Engineer: The target is bacterial thioredoxin: MNVIELTNRTFSKIVAQNALVVVDFWAEWCEPCKSFAKVIEQLAPKYSDVVFGSVDIDREQDLATDFAIRSVPTILILKQQVVVYADSGALTESVLTELIDQAKALDISKLTP

The starting nanobody, numbered sequentially along its chain, is: EVQLVESGGGLVQPGGSLRLSCTASGMIDNPNVMGWYRQAPGNQRELAATISSDGDINYADSVKGRFTISRDKNTVYLQMNSLKPEDTAVYYCHLIRYITDNLIEQYWGQGTQVTVSS

Predicted structure:
Amino acid sequence: MNVIELTNRTFSKIVAQNALVVVDFWAEWCEPCKSFAKVIEQLAPKYSDVVFGSVDIDREQDLATDFAIRSVPTILILKQQVVVYADSGALTESVLTELIDQAKALDISKLTP
Amino acid sequence: EVQLVESGGGLVQPGGSLRLSCTASGMIDNPNVMGWYRQAPGNQRELAATISSDGDINYADSVKGRFTISRDKNTVYLQMNSLKPEDTAVYYCHLIRYITDNLIEQYWGQGTQVTVSS
């Protein structure tokens, strides 16, 4: 499985252990989330060096609160534990690919004090 | 900004009834889905009932036959009958608004306490 479920218990560990993590916040009542999850599933095998995680905001309520998730789907990209992208709305495969490639190229030292 | 104002909670004996209400204010007159979640001490928040603007209703198994959800535009009601100690929880109003075909927003109320004690 190329997309893993993240929970309040596992989120911090996964983010700490992996250089680049893409997170999809979703809910079962969110139809566009279902279409976007398929985009992620198609894309994930192309990136062996990226961890793709999914968070069910109805199950993982503390995570949804911690990240102030009001809208779904919401996408976070974390590089070396720093959120380098955060936005809401289902994305196409080509847009998500571009964002991941930009995140890989990003120099984190310029974003941290 | 959208605000959810809840009322109707309180203390009641087993077998009693309460009626919760929640009104959405702001720019939302007829939200796509409104509903109620509840959170008992030590538990995660869980769905109790939902009602869509089209009138589609869904209940959790634990409340079917005892709770009735209804709606008048931007106000949602939960009639709770035959209350049990297990129904003791904070009840939260929940609202879903479709923004675009690719984006959905949710909103939560502050919660109202329902206590069923013998």

Analyst: All structures and binding outcomes here are a model's predictions, not measurements.

Engineer: Does L to Y at binder position 103 improve predicted affinity?

Analyst: No, predicted affinity drops sharply. L103, in the binder's CDR3 loop, rests against target S88 and G89. With tyrosine, the binder has no reliable placement. The larger ring may be hard to accommodate in this version of the loop.

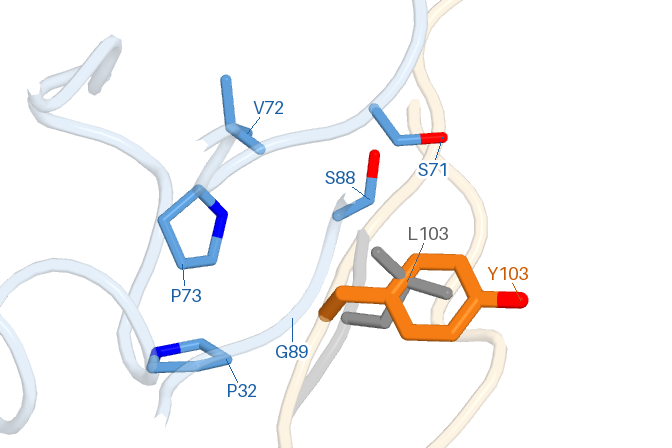
L to Y at position 103, with the old side chain gray, the new one orange, and target residues including S88 and G89 blue. In every panel, a dashed line is a polar contact in that particular model; the description keeps to bonds found in a majority of the models.

Engineer: Can Y to V at position 107 be regarded as beneficial?

Analyst: No, it is predicted to be inconsequential, so the baseline stays. This CDR3 position loses its contact with target R70, as does the binder's Q106 side chain, while binder Y98 reaches target P32. The ring at 107 seems dispensable.

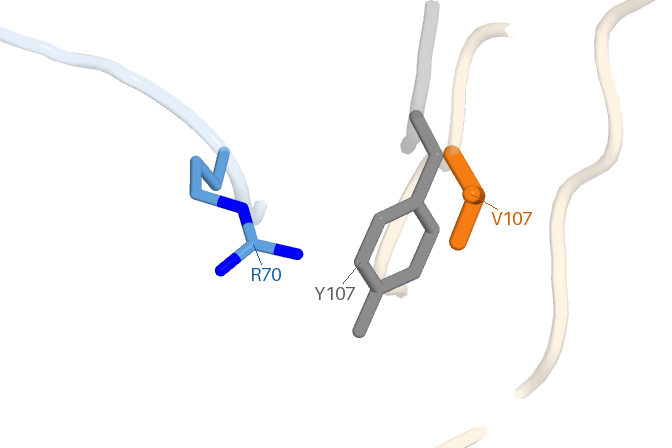
Y to V at position 107, beside target R70.

Engineer: Is the mutant with N to S at position 102 an improvement?

Analyst: No, modelled binding is neither better nor worse, and N102 stays. Both residues lie against target A90 and form a backbone-to-backbone hydrogen bond with it, which shortening the side chain need not disturb.

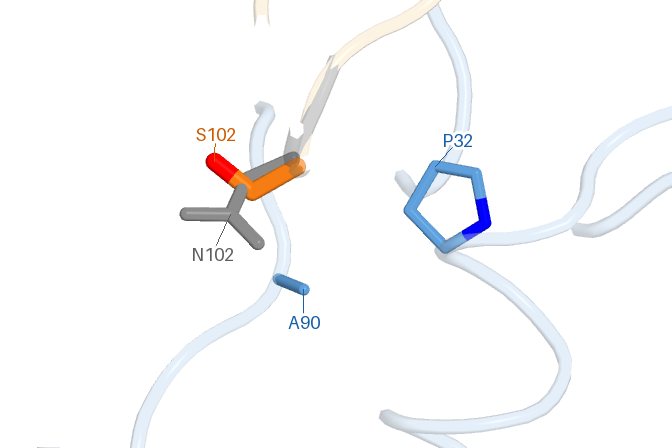
N to S at position 102, with target P32 and A90.

Engineer: Does predicted affinity rise with I to T at position 96, D to E at 101, I to V at 104 and E to P at 105?

Analyst: No, it falls steeply in the model. In the baseline, I96 meets target W29, I104 covers target W29, C30 and P32, and D101 and E105 only graze the surface. The mutant cannot be placed with confidence. Proline might distort CDR3, but no substitution can be singled out.

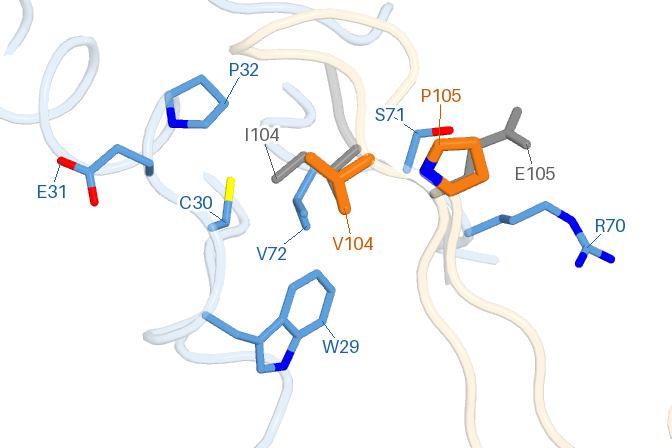
I to V at position 104 and E to P at 105, overlaid on the earlier pose near target W29, P32 and S71.

Engineer: Can I to S at position 104 with Y to F at 107 be considered beneficial?

Analyst: No, the pair is predicted to be detrimental. S104 keeps target W29 and a backbone hydrogen bond to V72 but loses C30 and P32. The binder shifts, its H94 leaves W29, and F107 has no lasting contact. Since 107 tolerates valine, lost nonpolar packing at 104 is the likelier cause.

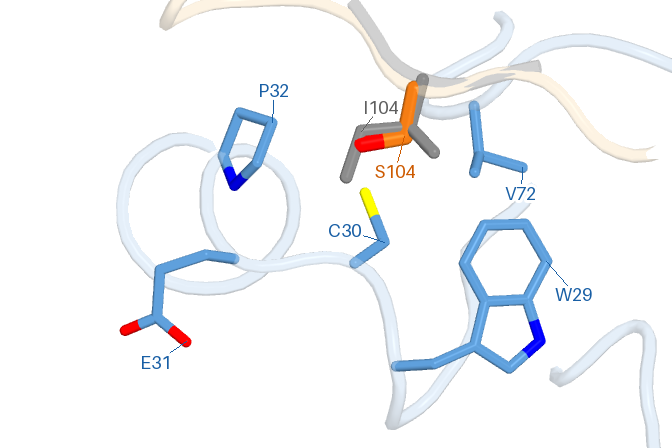
I to S at position 104, with target W29, C30, P32 and V72.

Engineer: Does I to V at position 104 alone represent an improvement?

Analyst: Yes, a predicted improvement, and it becomes the baseline. Valine preserves the contacts with target W29, C30 and P32 and the bond to V72. Binder Y98 gains a hydrogen bond to the target's E31 backbone, and binder E105 settles against target S71. A smaller, still nonpolar side chain may let the loop seat more closely.

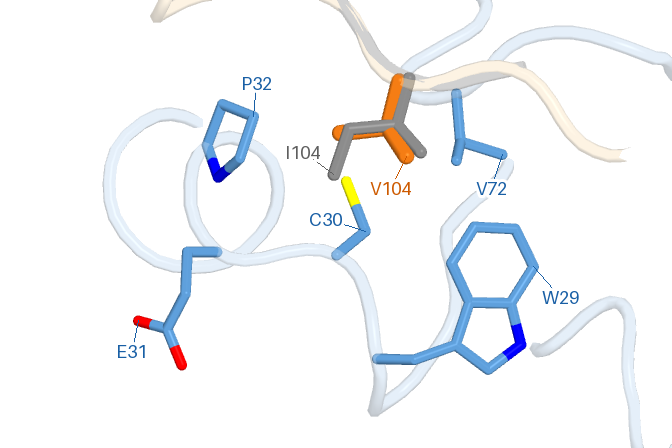
I to V at position 104, with target W29, C30, E31, P32 and V72.

Engineer: Do I to N at position 96 and L to F at 103 improve predicted affinity?

Analyst: No, predicted affinity drops greatly. N96 still touches target W29, and F103 adds target S71 to S88 and G89, but binder Y98 loses its bond to E31. A polar amide may suit the tryptophan poorly, though the two effects are not separated.

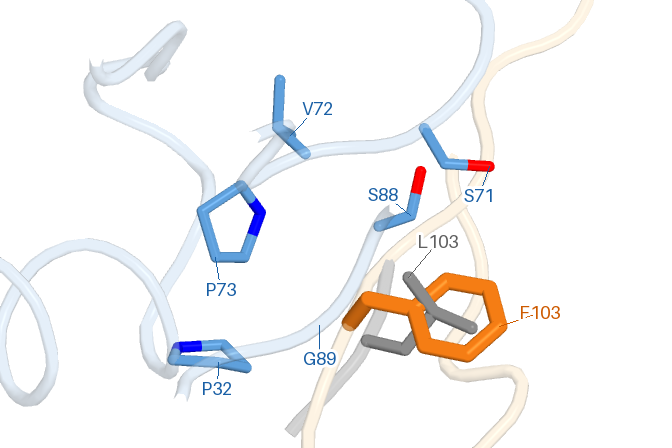
L to F at position 103, with target S71, S88 and G89.

Engineer: Are D to T at position 101 and E to F at 105 beneficial?

Analyst: No, they are computed to be strongly detrimental, leaving no dependable pose. D101 only brushes target P32, whereas E105 hydrogen-bonds to target S71. A phenylalanine side chain cannot make that bond, which may contribute.

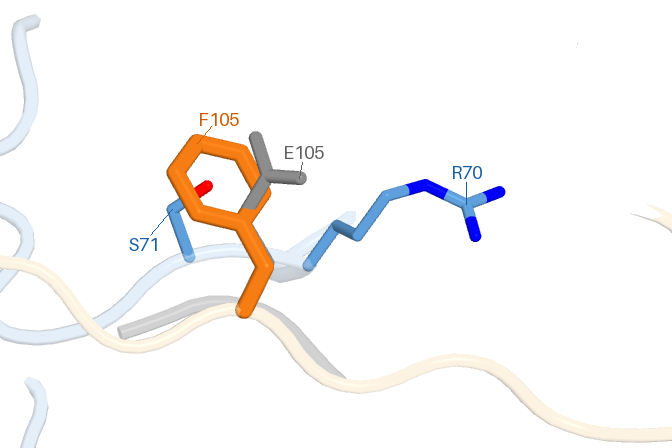
E to F at position 105, overlaid on the earlier pose beside target R70 and S71.

Engineer: Is it an improvement to combine D to S at position 29, L to I at 103, E to M at 105 and Q to H at 106?

Analyst: No, a large predicted regression. Binder D29, in CDR1, has no stable contact, but the others do: L103 with target S88 and G89, E105 with S71, and Q106 with W29 and R70. The mutant's placement is uncertain, so the cause stays unresolved.

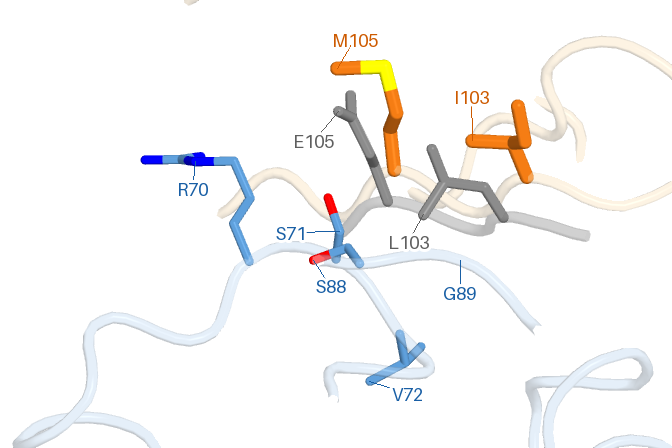
L to I at position 103 and E to M at 105, overlaid on the earlier pose near target S71, S88 and G89.

Engineer: Does Q to F at position 106 raise predicted affinity?

Analyst: No, predicted affinity is steady, so Q106 stays. The ring keeps target W29 and R70, including the backbone bond to R70, and adds I57, I69, S71 and V72. However, binder framework residues Q44 and R45 lose contacts with target R59 and Q61, although R45 forms a different bond to Q61. Gains and losses may cancel.

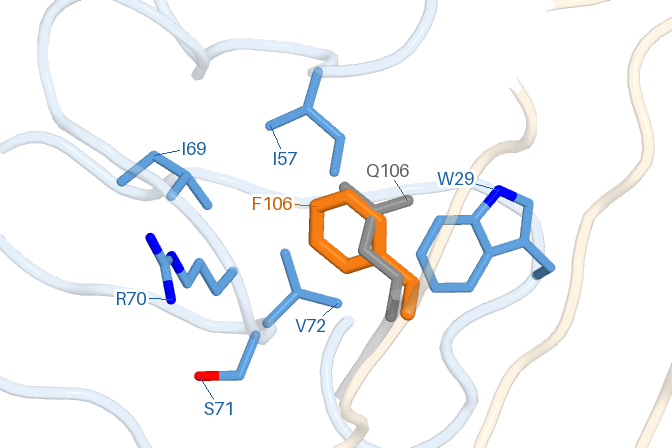
Q to F at position 106, among target W29, I57, I69, R70, S71 and V72.

Engineer: Can D to Y at position 101 be regarded as beneficial?

Analyst: No, it is predicted to be detrimental. Either residue only skims target P32, and binder N102 even gains a hydrogen bond to target A90. The contacts do not explain the loss.

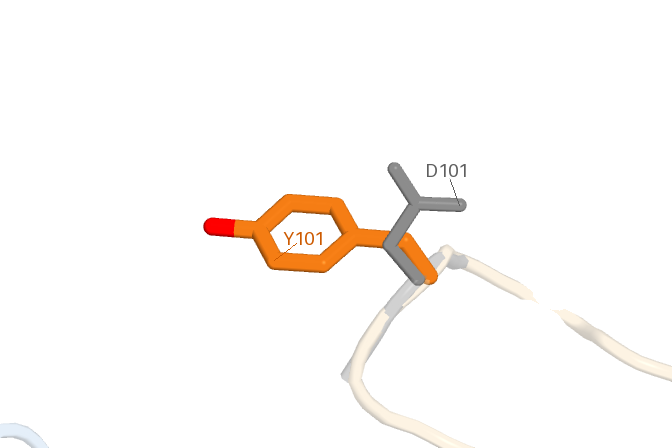
D to Y at position 101, with no target residue near enough to draw.

Engineer: Is the mutant with N to Y at position 102 and Q to H at 106 an improvement?

Analyst: No, a severe regression in the model, with no trustworthy pose. The original residues anchor CDR3 through backbone bonds to target A90 and R70. Altering both may unsettle the loop, though either could be responsible.

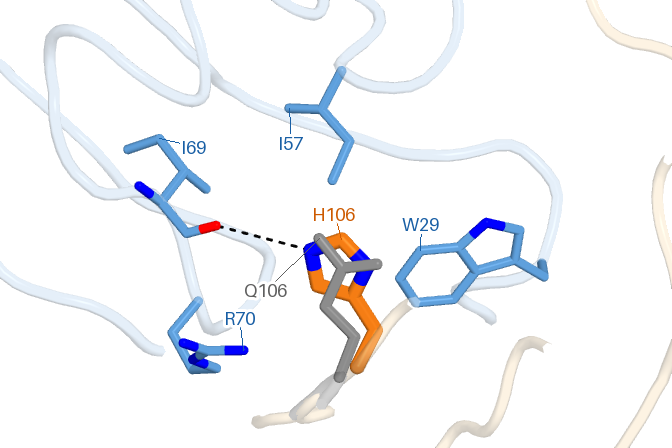
Q to H at position 106, with target W29, I57, I69 and R70.

Engineer: Does I to L at position 96 improve predicted affinity?

Analyst: No, predicted affinity drops sharply. Leucine still meets target W29, and binder L103 gains target S71, but binder Y98 loses its bond to E31. Leucine and isoleucine differ only in branching, so shape apparently matters here beyond hydrophobicity.

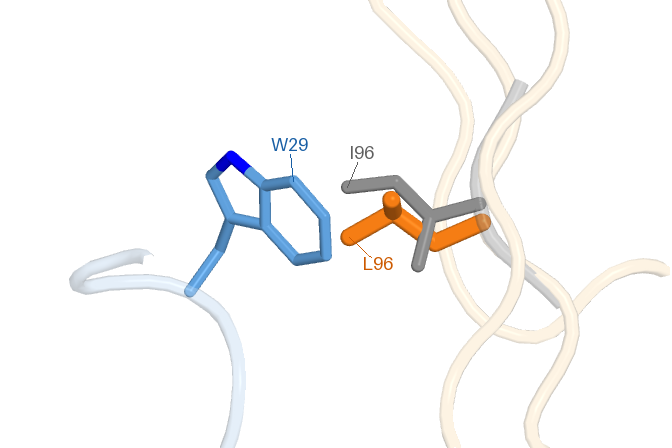
I to L at position 96, beside target W29.

Engineer: Are I to Y at position 96, N to S at 102, L to Y at 103 and Q to F at 106 beneficial together?

Analyst: Yes, they are predicted to be beneficial, and all join V104 in the baseline. Y96 lies against target W29, S102 adds target G89 to A90, and Y103 spans target S71, S88 and G89. F106 again reaches the hydrophobic patch around target I57 and I69, while framework contacts with R59 and Q61 are lost.

Singly, on earlier baselines, Y103 is very harmful and S102 and F106 are neutral, while Y96 is untested alone. The substitutions may depend on one another or on V104, so none takes the credit.

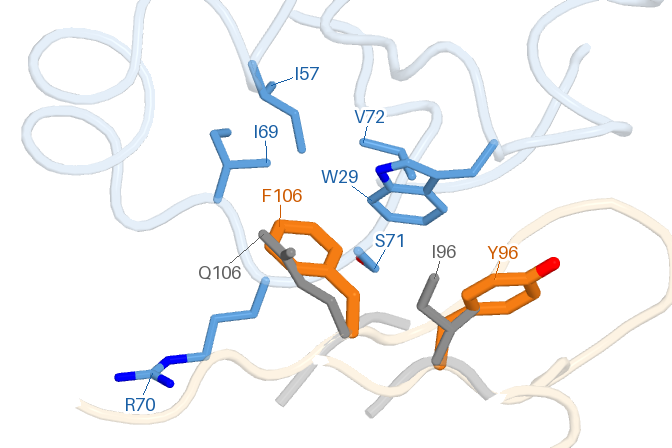
Q to F at position 106 and I to Y at 96, with target W29, I57, I69 and R70.

Engineer: Does V to T at position 104 represent an improvement?

Analyst: No, a large predicted regression. Threonine keeps the backbone bond to target V72 but trades C30 for W29. Binder Y98 loses its packing with target P32, as does S102 with G89 and A90. Threonine resembles valine in shape, so its hydroxyl is probably unwelcome on this nonpolar surface.

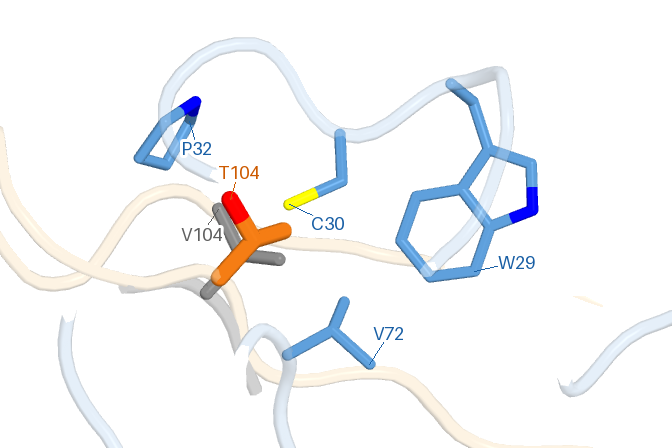
V to T at position 104, with target W29, C30, P32 and V72.

Engineer: Do V to T at position 33 and Y to E at 107 improve predicted affinity?

Analyst: Yes, predicted affinity improves, and both are kept. Neither position 33, in CDR1, nor 107 holds a consistent target contact before or after, so the contacts leave this gain unexplained.

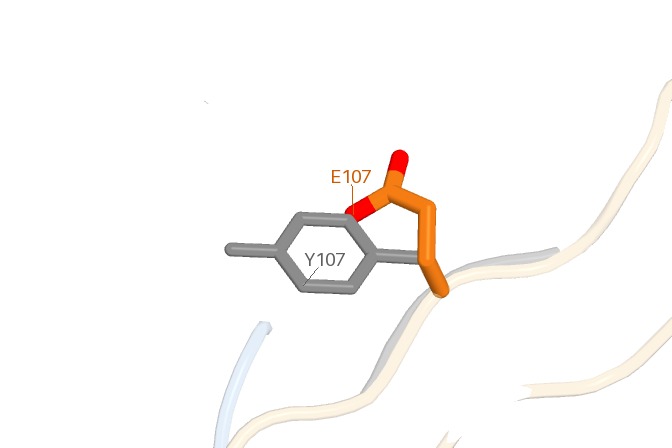
Y to E at position 107, with no target residue close enough to show.

Engineer: Which design is best overall?

Analyst: That mutant, which has a confidently modelled interface and is predicted to bind far better than the start: EVQLVESGGGLVQPGGSLRLSCTASGMIDNPNTMGWYRQAPGNQRELAATISSDGDINYADSVKGRFTISRDKNTVYLQMNSLKPEDTAVYYCHLYRYITDSYVEFEWGQGTQVTVSS

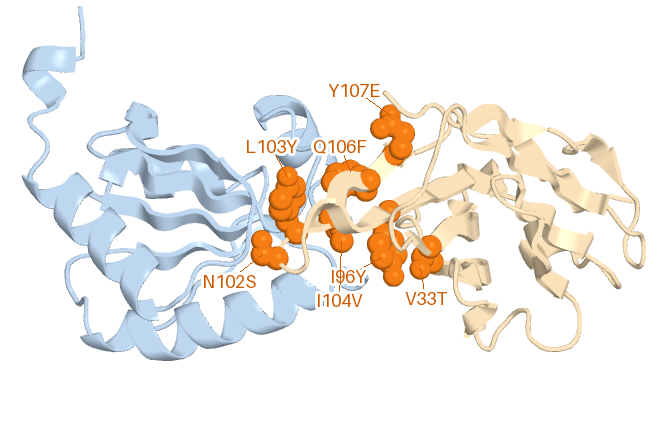
The final complex, with the target pale blue, the binder pale orange, and side chains that differ from the start as orange spheres.

Engineer: What does this target want from a binder?

Analyst: The predictions favor a CDR3 held by backbone hydrogen bonds from positions 102, 104 and 106 to target A90, V72 and R70. The clearest preference is for small, nonpolar valine at 104, against target C30. Around it, they favor a combination: tyrosine at 96 beside binder H94 on target W29, serine at 102, tyrosine at 103 across target S71, S88 and G89, and phenylalanine at 106 toward target I57 and I69. Binder Y98 covers target P32, and 107 needs no ring.

They disfavor polar side chains at 104, leucine at 96, tyrosine at 101, and tyrosine at 103 in the otherwise unchanged starting loop. Keeping binder E105 and avoiding histidine at 106 also look prudent, though that evidence comes only from combined substitutions.